The target is a DUF1566 domain-containing protein from Campylobacter concisus, and the sequence used here may be a single domain of it. The site in question is a patch of strands and adjoining loops, rich in aromatic side chains. The binder is an 84-residue minibinder.

Target sequence: HAEELSTACYRDNDKNVVICSEKKLGRLMWQDEKQSFQGTWEQAQEYCKIVNLAGYRDWRLPTETELLSITERSNPALNTAFKYIADPKYSDYWSQTKYAIGSSYPWFVGFSLGYAGWNCVYCRLFVRCVRQY

Starting binder: MSKISKEKIQKAALEKFKEYEKKGNDNPNPLSRLIGVLPSGGDDEVDLDDPELKERLKKLFDMYDEEEAEKLKEALEEIIKKAR

Co-folded model of the target and the binder:
Amino acid sequence: HAEELSTACYRDNDKNVVICSEKKLGRLMWQDEKQSFQGTWEQAQEYCKIVNLAGYRDWRLPTETELLSITERSNPALNTAFKYIADPKYSDYWSQTKYAIGSSYPWFVGFSLGYAGWNCVYCRLFVRCVRQY
Amino acid sequence: MSKISKEKIQKAALEKFKEYEKKGNDNPNPLSRLIGVLPSGGDDEVDLDDPELKERLKKLFDMYDEEEAEKLKEALEEIIKKAR
């Protein structure tokens, strides 16, 4: 069941979460709410620590690899189980992964084209929290 | 000539990124998206003639109006020139 669903996602519409199974990342629960938090990199990390969603409080900022796992070759480049995306044109979401060169440039994933990039820690990007399910 | 050191292009891009930030823009910096479409991976070089890279750059530029896209293309040319 999990092997056949290694990249499969489904949405719990009552709880506004998406559950994705991926062989190497395991089973992850993703925030999928109409309103998306936007903030600096530090604010993004703190926001996920205080999120209370679906009865859980152990949310965190995803890694770059985790965000890339929900990209798809669609328009927008987000797995179709997800209902919400913050901005269909400029959908850049913070990850907790730091870019080694420069030390102050965390990675993000853009869901317009399904690309990863890095940005300044004080720049304000969107947040989609995740937790191990 | 078509291949450029990934480290050199990333350094040049960071310098250009900082110039953009000094203009006081709070919105996501489009130069980080520009660098984000460049191939990452095990190779130490970026092949500027790679058809997949050209296609990803075209899609990125199409996200912007003509004036903004042209400025971004000029920034890319400056980044490449500096990285060589």

All structures and effects on binding described here come from prediction, not from laboratory measurement. Every mutation is in the binder, and each variant is compared with its parent, the best design up to that point. The first parent is the starting binder, which the model cannot place on the target with confidence.

## Variant 1: positions 17, 33 and 56

With Phe17Tyr, Arg33Gln and Arg56Lys in place, the binder appears to roughly match the parent in predicted binding. These mutations add a hydroxyl in helix 1, remove a charge in helix 2 and exchange one basic side chain for another in helix 3. Neither design docks convincingly, so the tie says little about what these positions tolerate. The parent stays.

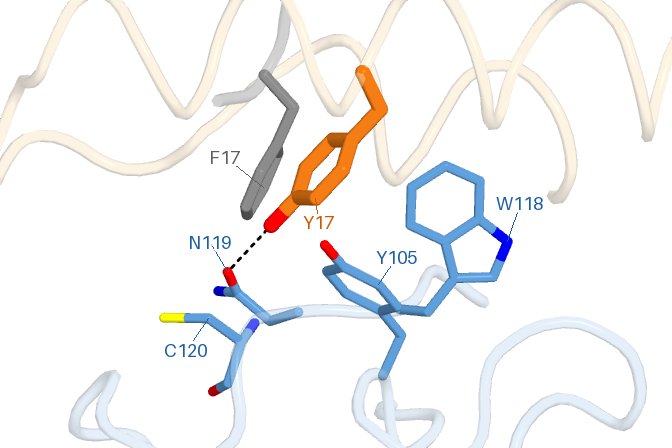
Phe17Tyr, with the old side chain in gray, the new one in orange, and target residues Tyr105, Trp118, Asn119 and Cys120 in blue. Each close-up shows one of several predicted models, with close polar atoms joined by dashes; a bond that most other predictions lack is treated as absent in the text.

## Variant 2: positions 14, 37 and 59

In silico, Leu14Val, Val37Phe and Lys59Trp should leave affinity about where it is. Helix 1 gets a shorter aliphatic side chain, while helices 2 and 3 each gain an aromatic one. The extra ring surface does not settle the binder on the target, and the mutations are dropped.

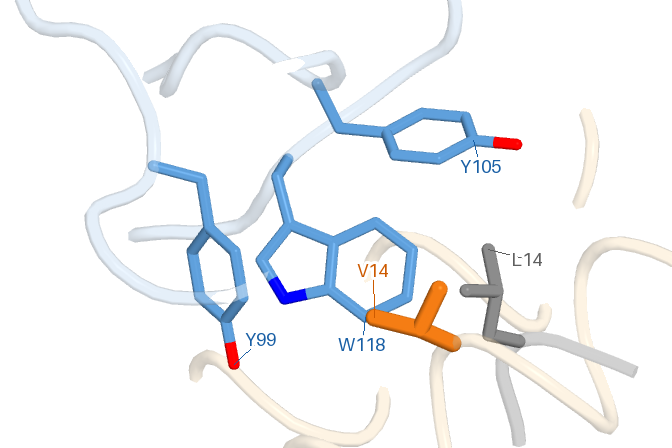
Leu14Val, shown with target residues Tyr99, Tyr105 and Trp118.

## Variant 3: positions 10 and 36

Set against the parent, the Gln10Met and Gly36Asn variant is predicted to bind more weakly. Methionine removes a polar amide from helix 1, and asparagine adds one where helix 2 had no side chain. With both placements uncertain, contacts cannot explain the drop, and neither mutation is kept.

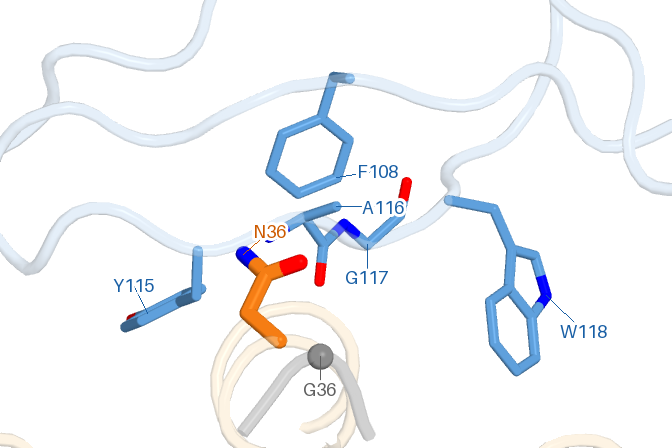
Gly36Asn, shown with the target's Phe108 and its stretch from Tyr115 to Trp118.

## Variant 4: positions 14 and 33

Leu14Ala with Arg33Ala comes out as affinity-reducing in the prediction. A hydrophobic side chain in helix 1 and a charged one in helix 2 are both cut back to a methyl. Either might have offered the target something useful, but there is no reliable complex in which to check. The parent is unchanged.

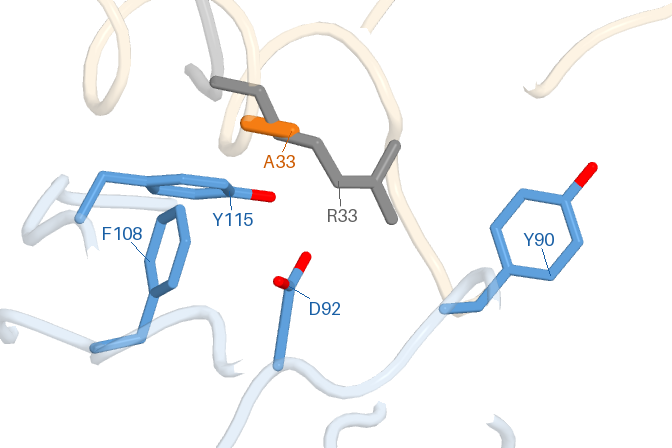
Arg33Ala, shown with target residues Tyr90, Asp92, Phe108 and Tyr115.

## Variant 5: positions 33 and 63

Putting Arg33Lys and Met63Arg on the binder takes predicted binding down. Lysine keeps the charge in helix 2 but gives up the flat guanidinium group, while helix 3 trades a flexible hydrophobe for a cation. The docking is still too doubtful to tell which matters, and the pair is set aside.

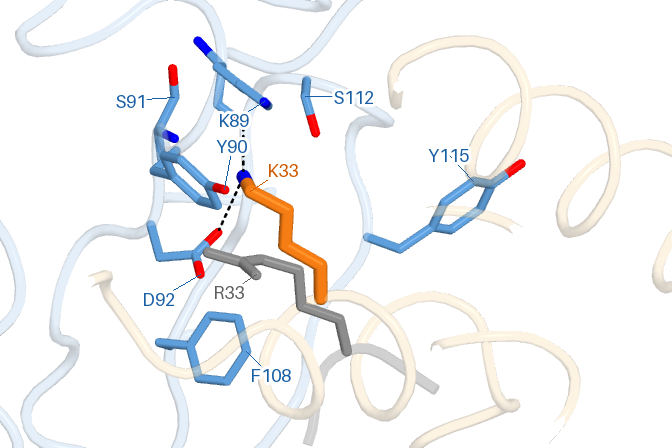
Arg33Lys, shown with target residues including Tyr90, Asp92, Phe108 and Tyr115.

## Variant 6: positions 17 and 33

Carrying Phe17Met and Arg33Lys, the binder appears to underperform the parent in the model. Position 17 stays hydrophobic but loses its ring. Lys33 is shared with the previous variant, which casts some suspicion on it, although it has a companion mutation each time and neither complex is trustworthy. The starting binder remains the parent.

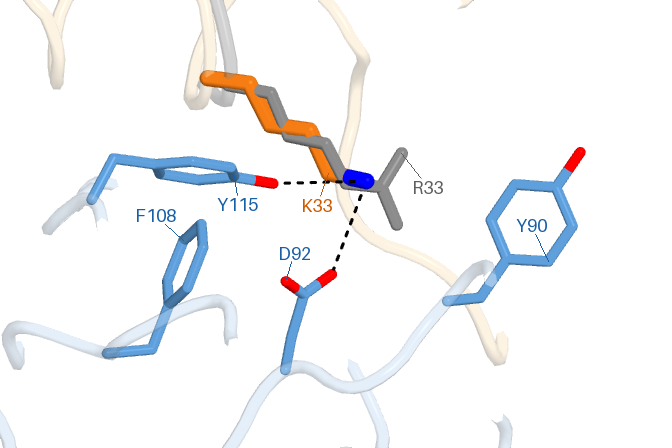
Arg33Lys, shown with the target's Tyr90, Asp92, Phe108 and Tyr115.

## Variant 7: positions 10 and 30

In silico, Gln10Arg and Pro30Ala should raise affinity substantially. The binder now takes up a defined position, yet neither new residue makes a steady contact with the target, so direct contacts do not explain the gain.

One possibility is that alanine, which restores the backbone NH that proline lacks, lets helix 2 adopt a more suitable shape. The charge of Arg10 in helix 1 could also contribute. Both mutations are carried forward in the new parent.

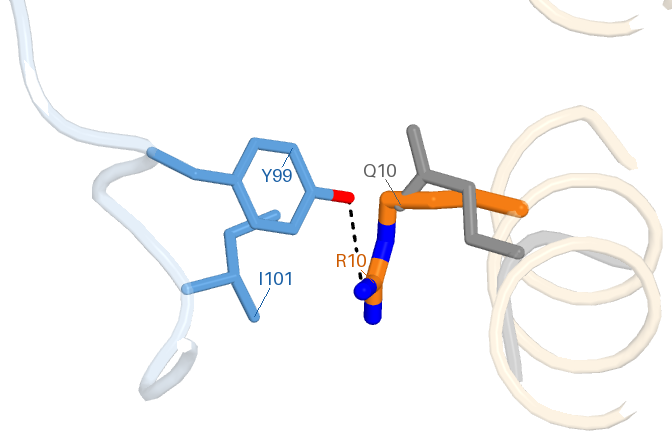
Gln10Arg, shown with target residues Tyr99 and Ile101.

## Variant 8: positions 29, 42 and 60

The variant with Asn29Asp, Gly42Glu and Leu60Phe is expected to bind much more weakly than the parent. Asp29 in helix 2 keeps the hydrogen bond to the target's Asn119, and loop position 42 has no lasting contact either way. In helix 3, Phe60 packs against the target's Leu113, which leucine only grazed.

Elsewhere the fit shifts. Binder Ala13 gains packing with target Trp118, and binder Arg33 moves its packing from target Asp92 to Phe108. Binder Phe17 and Ser32 lose their packing with target Asn119 and Phe108, respectively. The larger ring may be nudging the binder out of register, though the added negative charges could also be responsible. The parent stays.

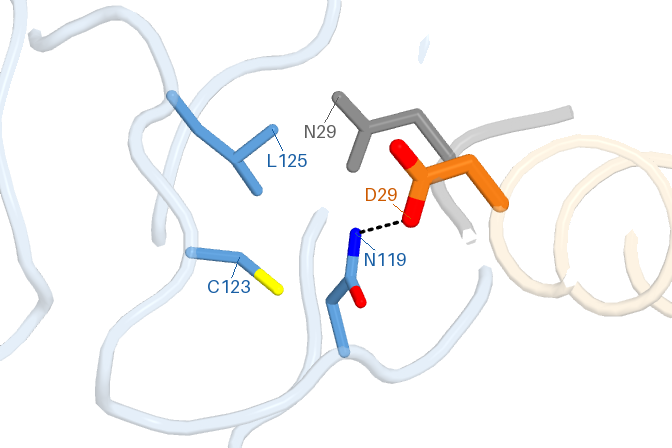
Asn29Asp, shown with target residues Asn119, Cys123 and Leu125.

## Variant 9: positions 21, 32 and 63

Together, Glu21Phe, Ser32Asn and Met63Tyr are predicted to be strongly affinity-reducing. In the parent, Glu21 in helix 1 hydrogen-bonds to and packs against the target's Tyr105. Ser32 in helix 2 rests on the target's Phe108 and hydrogen-bonds to the backbone of its Trp118. Met63 in helix 3 lies against the target's Lys89, Tyr90 and Leu113, with backbone hydrogen bonds to Lys89 and Tyr90.

The variant no longer docks reliably and is discarded. Phenylalanine cannot replace the glutamate's hydrogen bond, and asparagine or tyrosine may be too bulky, but these effects cannot be separated.

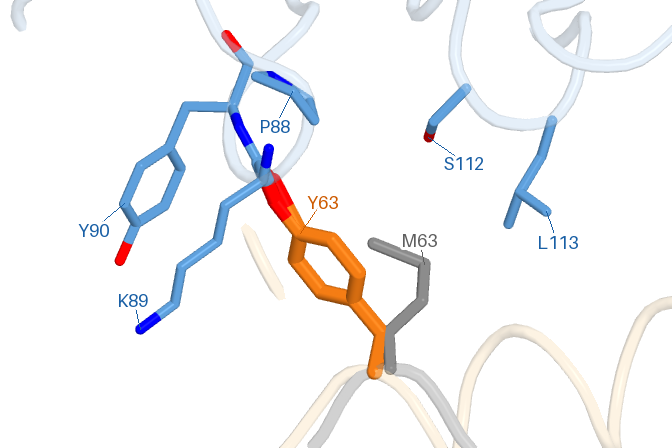
Met63Tyr, shown with target residues including Lys89, Tyr90 and Leu113.

## Variant 10: positions 20 and 65

Tyr20Trp and Asp65Thr send predicted binding sharply down from the parent. Neither position 20 in helix 1 nor position 65 in a loop touches the target consistently, before or after, so the contacts offer no explanation. A larger ring or a lost carboxylate might disturb the binder's own fold. Neither change is retained.

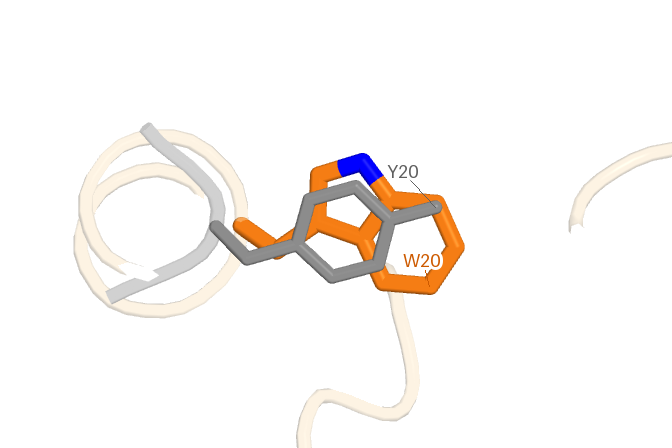
Tyr20Trp, with no target residue close enough to be drawn.

## Variant 11: positions 13 and 30

With Ala13Gly and Ala30Pro, the binder is predicted to fall short of the parent. Position 13 in helix 1 only brushes the target's Trp118 as either residue, and the restored proline has no steady contact. Binder Leu60 gains packing on target Leu113, but binder Phe17 stops packing on target Asn119, binder Glu21 stops packing on target Tyr105, and binder Asn29 loses its hydrogen bond to target Asn119.

This fits the idea that Ala30 helps position its neighbors, although glycine could also loosen helix 1. The parent stands.

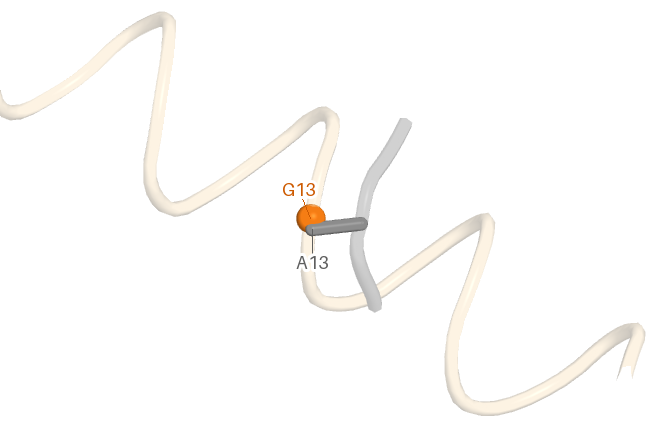
Ala13Gly, with no target residue near enough to appear.

## Variant 12: positions 13, 32 and 41

In silico, Ala13Gly, Ser32Ala and Gly41Leu should raise affinity by a wide margin. Gly13 again just skims the target's Trp118, and loop residue Leu41 finds no steady partner. Ala32 gives up the serine's hydrogen bond to the backbone of target Trp118, but keeps the packing on target Phe108 and adds packing on target Asn119. Binder Arg33 stops packing against target Asp92, though it has a salt bridge to it in this design.

A methyl may suit this partly aromatic spot better than a hydroxyl, but Ala32 is not tested alone. Since glycine is evidently tolerated at 13 here, Pro30 looks the likelier culprit in the previous variant. All three mutations pass into the new parent.

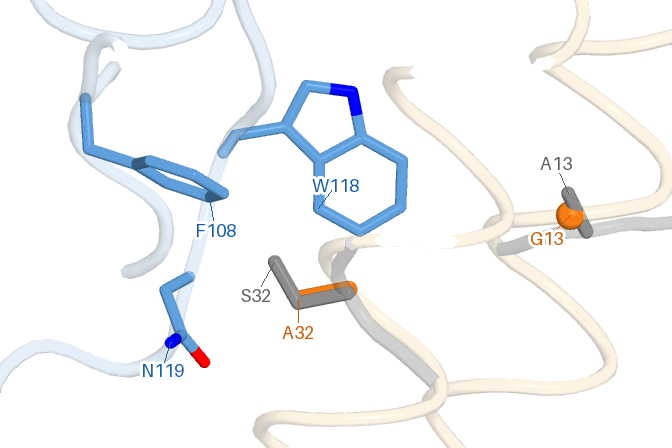
Ser32Ala and Ala13Gly, shown with target residues Phe108, Trp118 and Asn119.

## Variant 13: positions 26 and 29

The Asp26Glu and Asn29Asp variant and its parent are predicted to bind about equally. Loop position 26 stays without a stable contact, and Asp29 preserves the hydrogen bond to the target's Asn119, as an acceptor for that amide could. This suggests that the loss in variant 8 owes more to Gly42Glu or Leu60Phe, although the parent differs. The pair is not adopted.

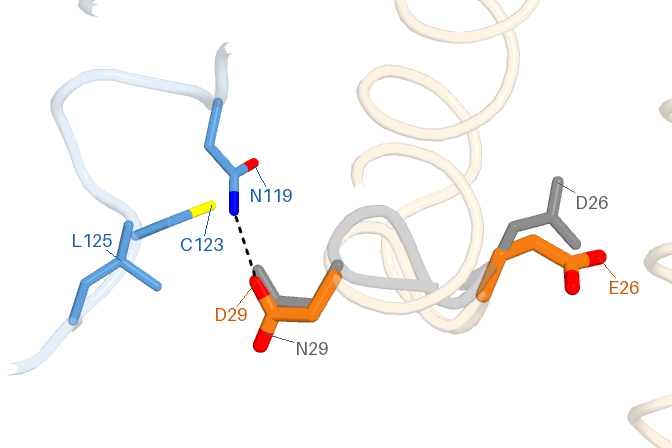
Asn29Asp and Asp26Glu, shown with target residues Asn119, Cys123 and Leu125.

## Variant 14: positions 14, 17 and 33

The prediction marks Leu14Arg, Phe17Tyr and Arg33Lys as severely affinity-reducing. In the parent, Leu14 packs on the target's Ile101, Tyr105 and Trp118, and Phe17 sits against its Tyr105, Trp118, Asn119 and Cys120. Arg33 lies on the target's Tyr90 and Tyr115 while pairing with its Asp92.

The variant has no dependable placement. A charge and a hydroxyl are probably costly to bury in the largely nonpolar patch under helix 1, and lysine lacks the planar group with which arginine can lie against rings. Any of these could contribute, and none is kept.

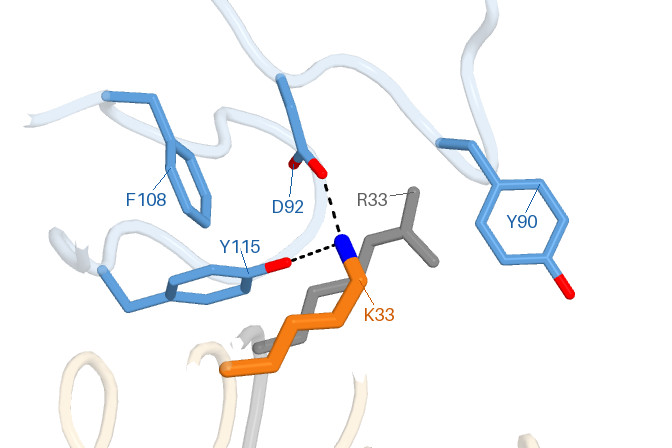
Arg33Lys, shown alongside target residues Tyr90, Asp92, Phe108 and Tyr115.

## Variant 15: positions 10 and 17

Arg10Ala and Phe17Leu on the binder bring computed binding far below the parent's. Arg10 makes only glancing contact with the target's Tyr99, Trp107 and Trp118, whereas Phe17 is well packed, and the variant again cannot be placed with confidence. Leucine may fail to fill the ring's space beside target Tyr105 and Trp118. Still, Arg10 arrived with the first large predicted gain, so its removal may matter too. The parent is retained.

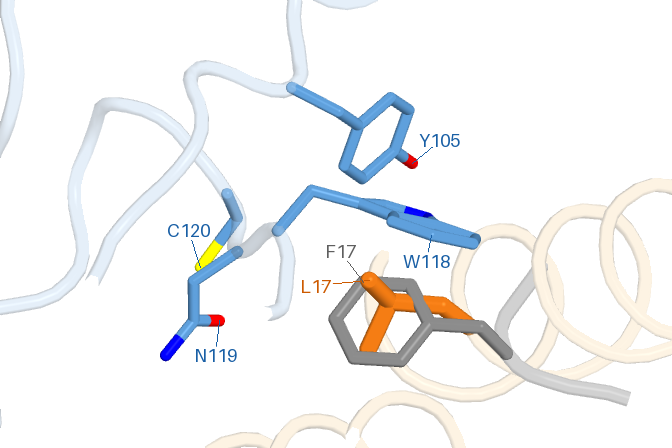
Phe17Leu, shown with target residues Tyr105, Trp118, Asn119 and Cys120.

## Variant 16: positions 32 and 60

With Ala32Gly and Leu60Ala in place, the binder is predicted to do much worse than the parent. Where Ala32 packed on the target's Phe108 and Asn119, glycine only grazes its Phe108 and Trp118. Position 60 stays in marginal contact with target Leu113, and binder Asn29 picks up packing on target Cys123.

Losing the methyl probably leaves a gap and makes helix 2 more flexible, while shortening Leu60 could weaken the binder's own packing. Both mutations are dropped.

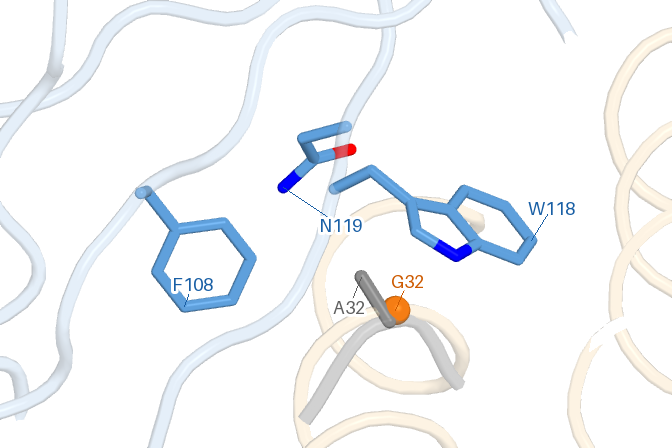
Ala32Gly, shown with target residues Phe108, Trp118 and Asn119.

## Variant 17: positions 27 and 28

In silico, Asn27Leu and Pro28Leu should raise affinity. Loop position 27 has no steady contact as either residue. In helix 2, Pro28 lightly touched the target's Asn119, and Leu28 instead brushes its Cys120 and Cys123. Binder Arg33 regains packing on target Asp92, while binder Glu21 loses packing on target Tyr105 but keeps its hydrogen bond.

Leucine may suit the nonpolar cysteines, or replacing proline may let the helix settle differently, but such light contacts do not fully explain the gain. Both mutations are kept.

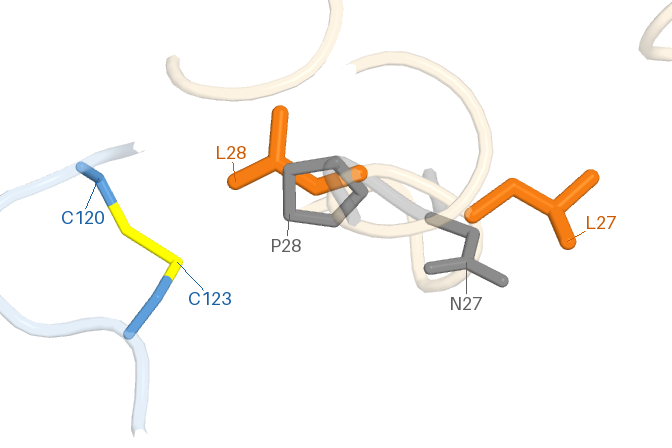
Pro28Leu and Asn27Leu, shown with target residues Cys120 and Cys123.

## What this target wants from a binder

Variant 17 is the best design overall, with a confidently modelled interface and far stronger predicted binding than the start. It carries Gln10Arg, Ala13Gly, Asn27Leu, Pro28Leu, Pro30Ala, Ser32Ala and Gly41Leu.

Final binder: MSKISKEKIRKAGLEKFKEYEKKGNDLLNALARLIGVLPSLGDDEVDLDDPELKERLKKLFDMYDEEEAEKLKEALEEIIKKAR

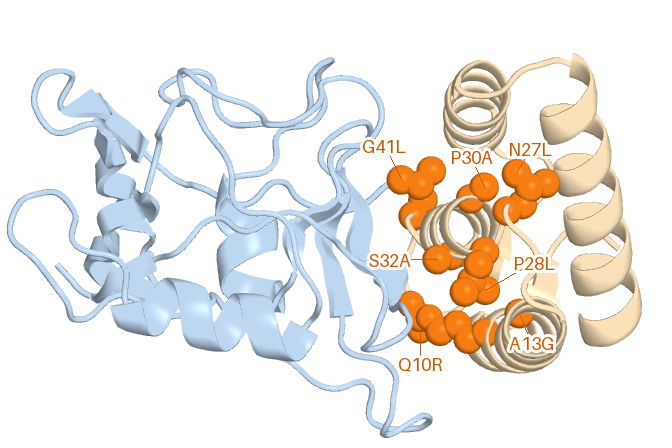
The whole final complex, with the target in pale blue, the binder in pale orange and the side chains that differ from the start as orange spheres.

The predictions favor hydrophobic cover for the target's Tyr105 and Trp118, supplied by Leu14 and Phe17 in helix 1. Binder Lys18 and Glu21 add packing and a hydrogen bond at that tyrosine, and binder Ile35 also rests on the tryptophan.

In helix 2, they favor a hydrogen-bonding Asn or Asp at 29 for target Asn119, a small alanine at 32 against target Phe108, and arginine at 33 to engage target Tyr90, Asp92 and Tyr115. Binder Val37 also packs on target Tyr115.

From helix 3, Glu52 forms a salt bridge with target Arg73. Binder Arg56 and Lys59 lie on target Leu113, with the arginine hydrogen-bonding to the backbone of target Leu113 and Gly114. Binder Met63 meets target Lys89 and Tyr90, and Tyr64 in the following loop joins it at Tyr90.

The predictions argue against polar groups at binder positions 14 and 17, losing the ring at 17, replacing Arg33, glycine or a larger side chain at 32, resizing Leu60 and proline at 28 or 30. These cautions are provisional because every variant combines mutations. Most of the retained changes make little direct contact, so the modelled gains seem to come largely from positioning side chains the binder already had.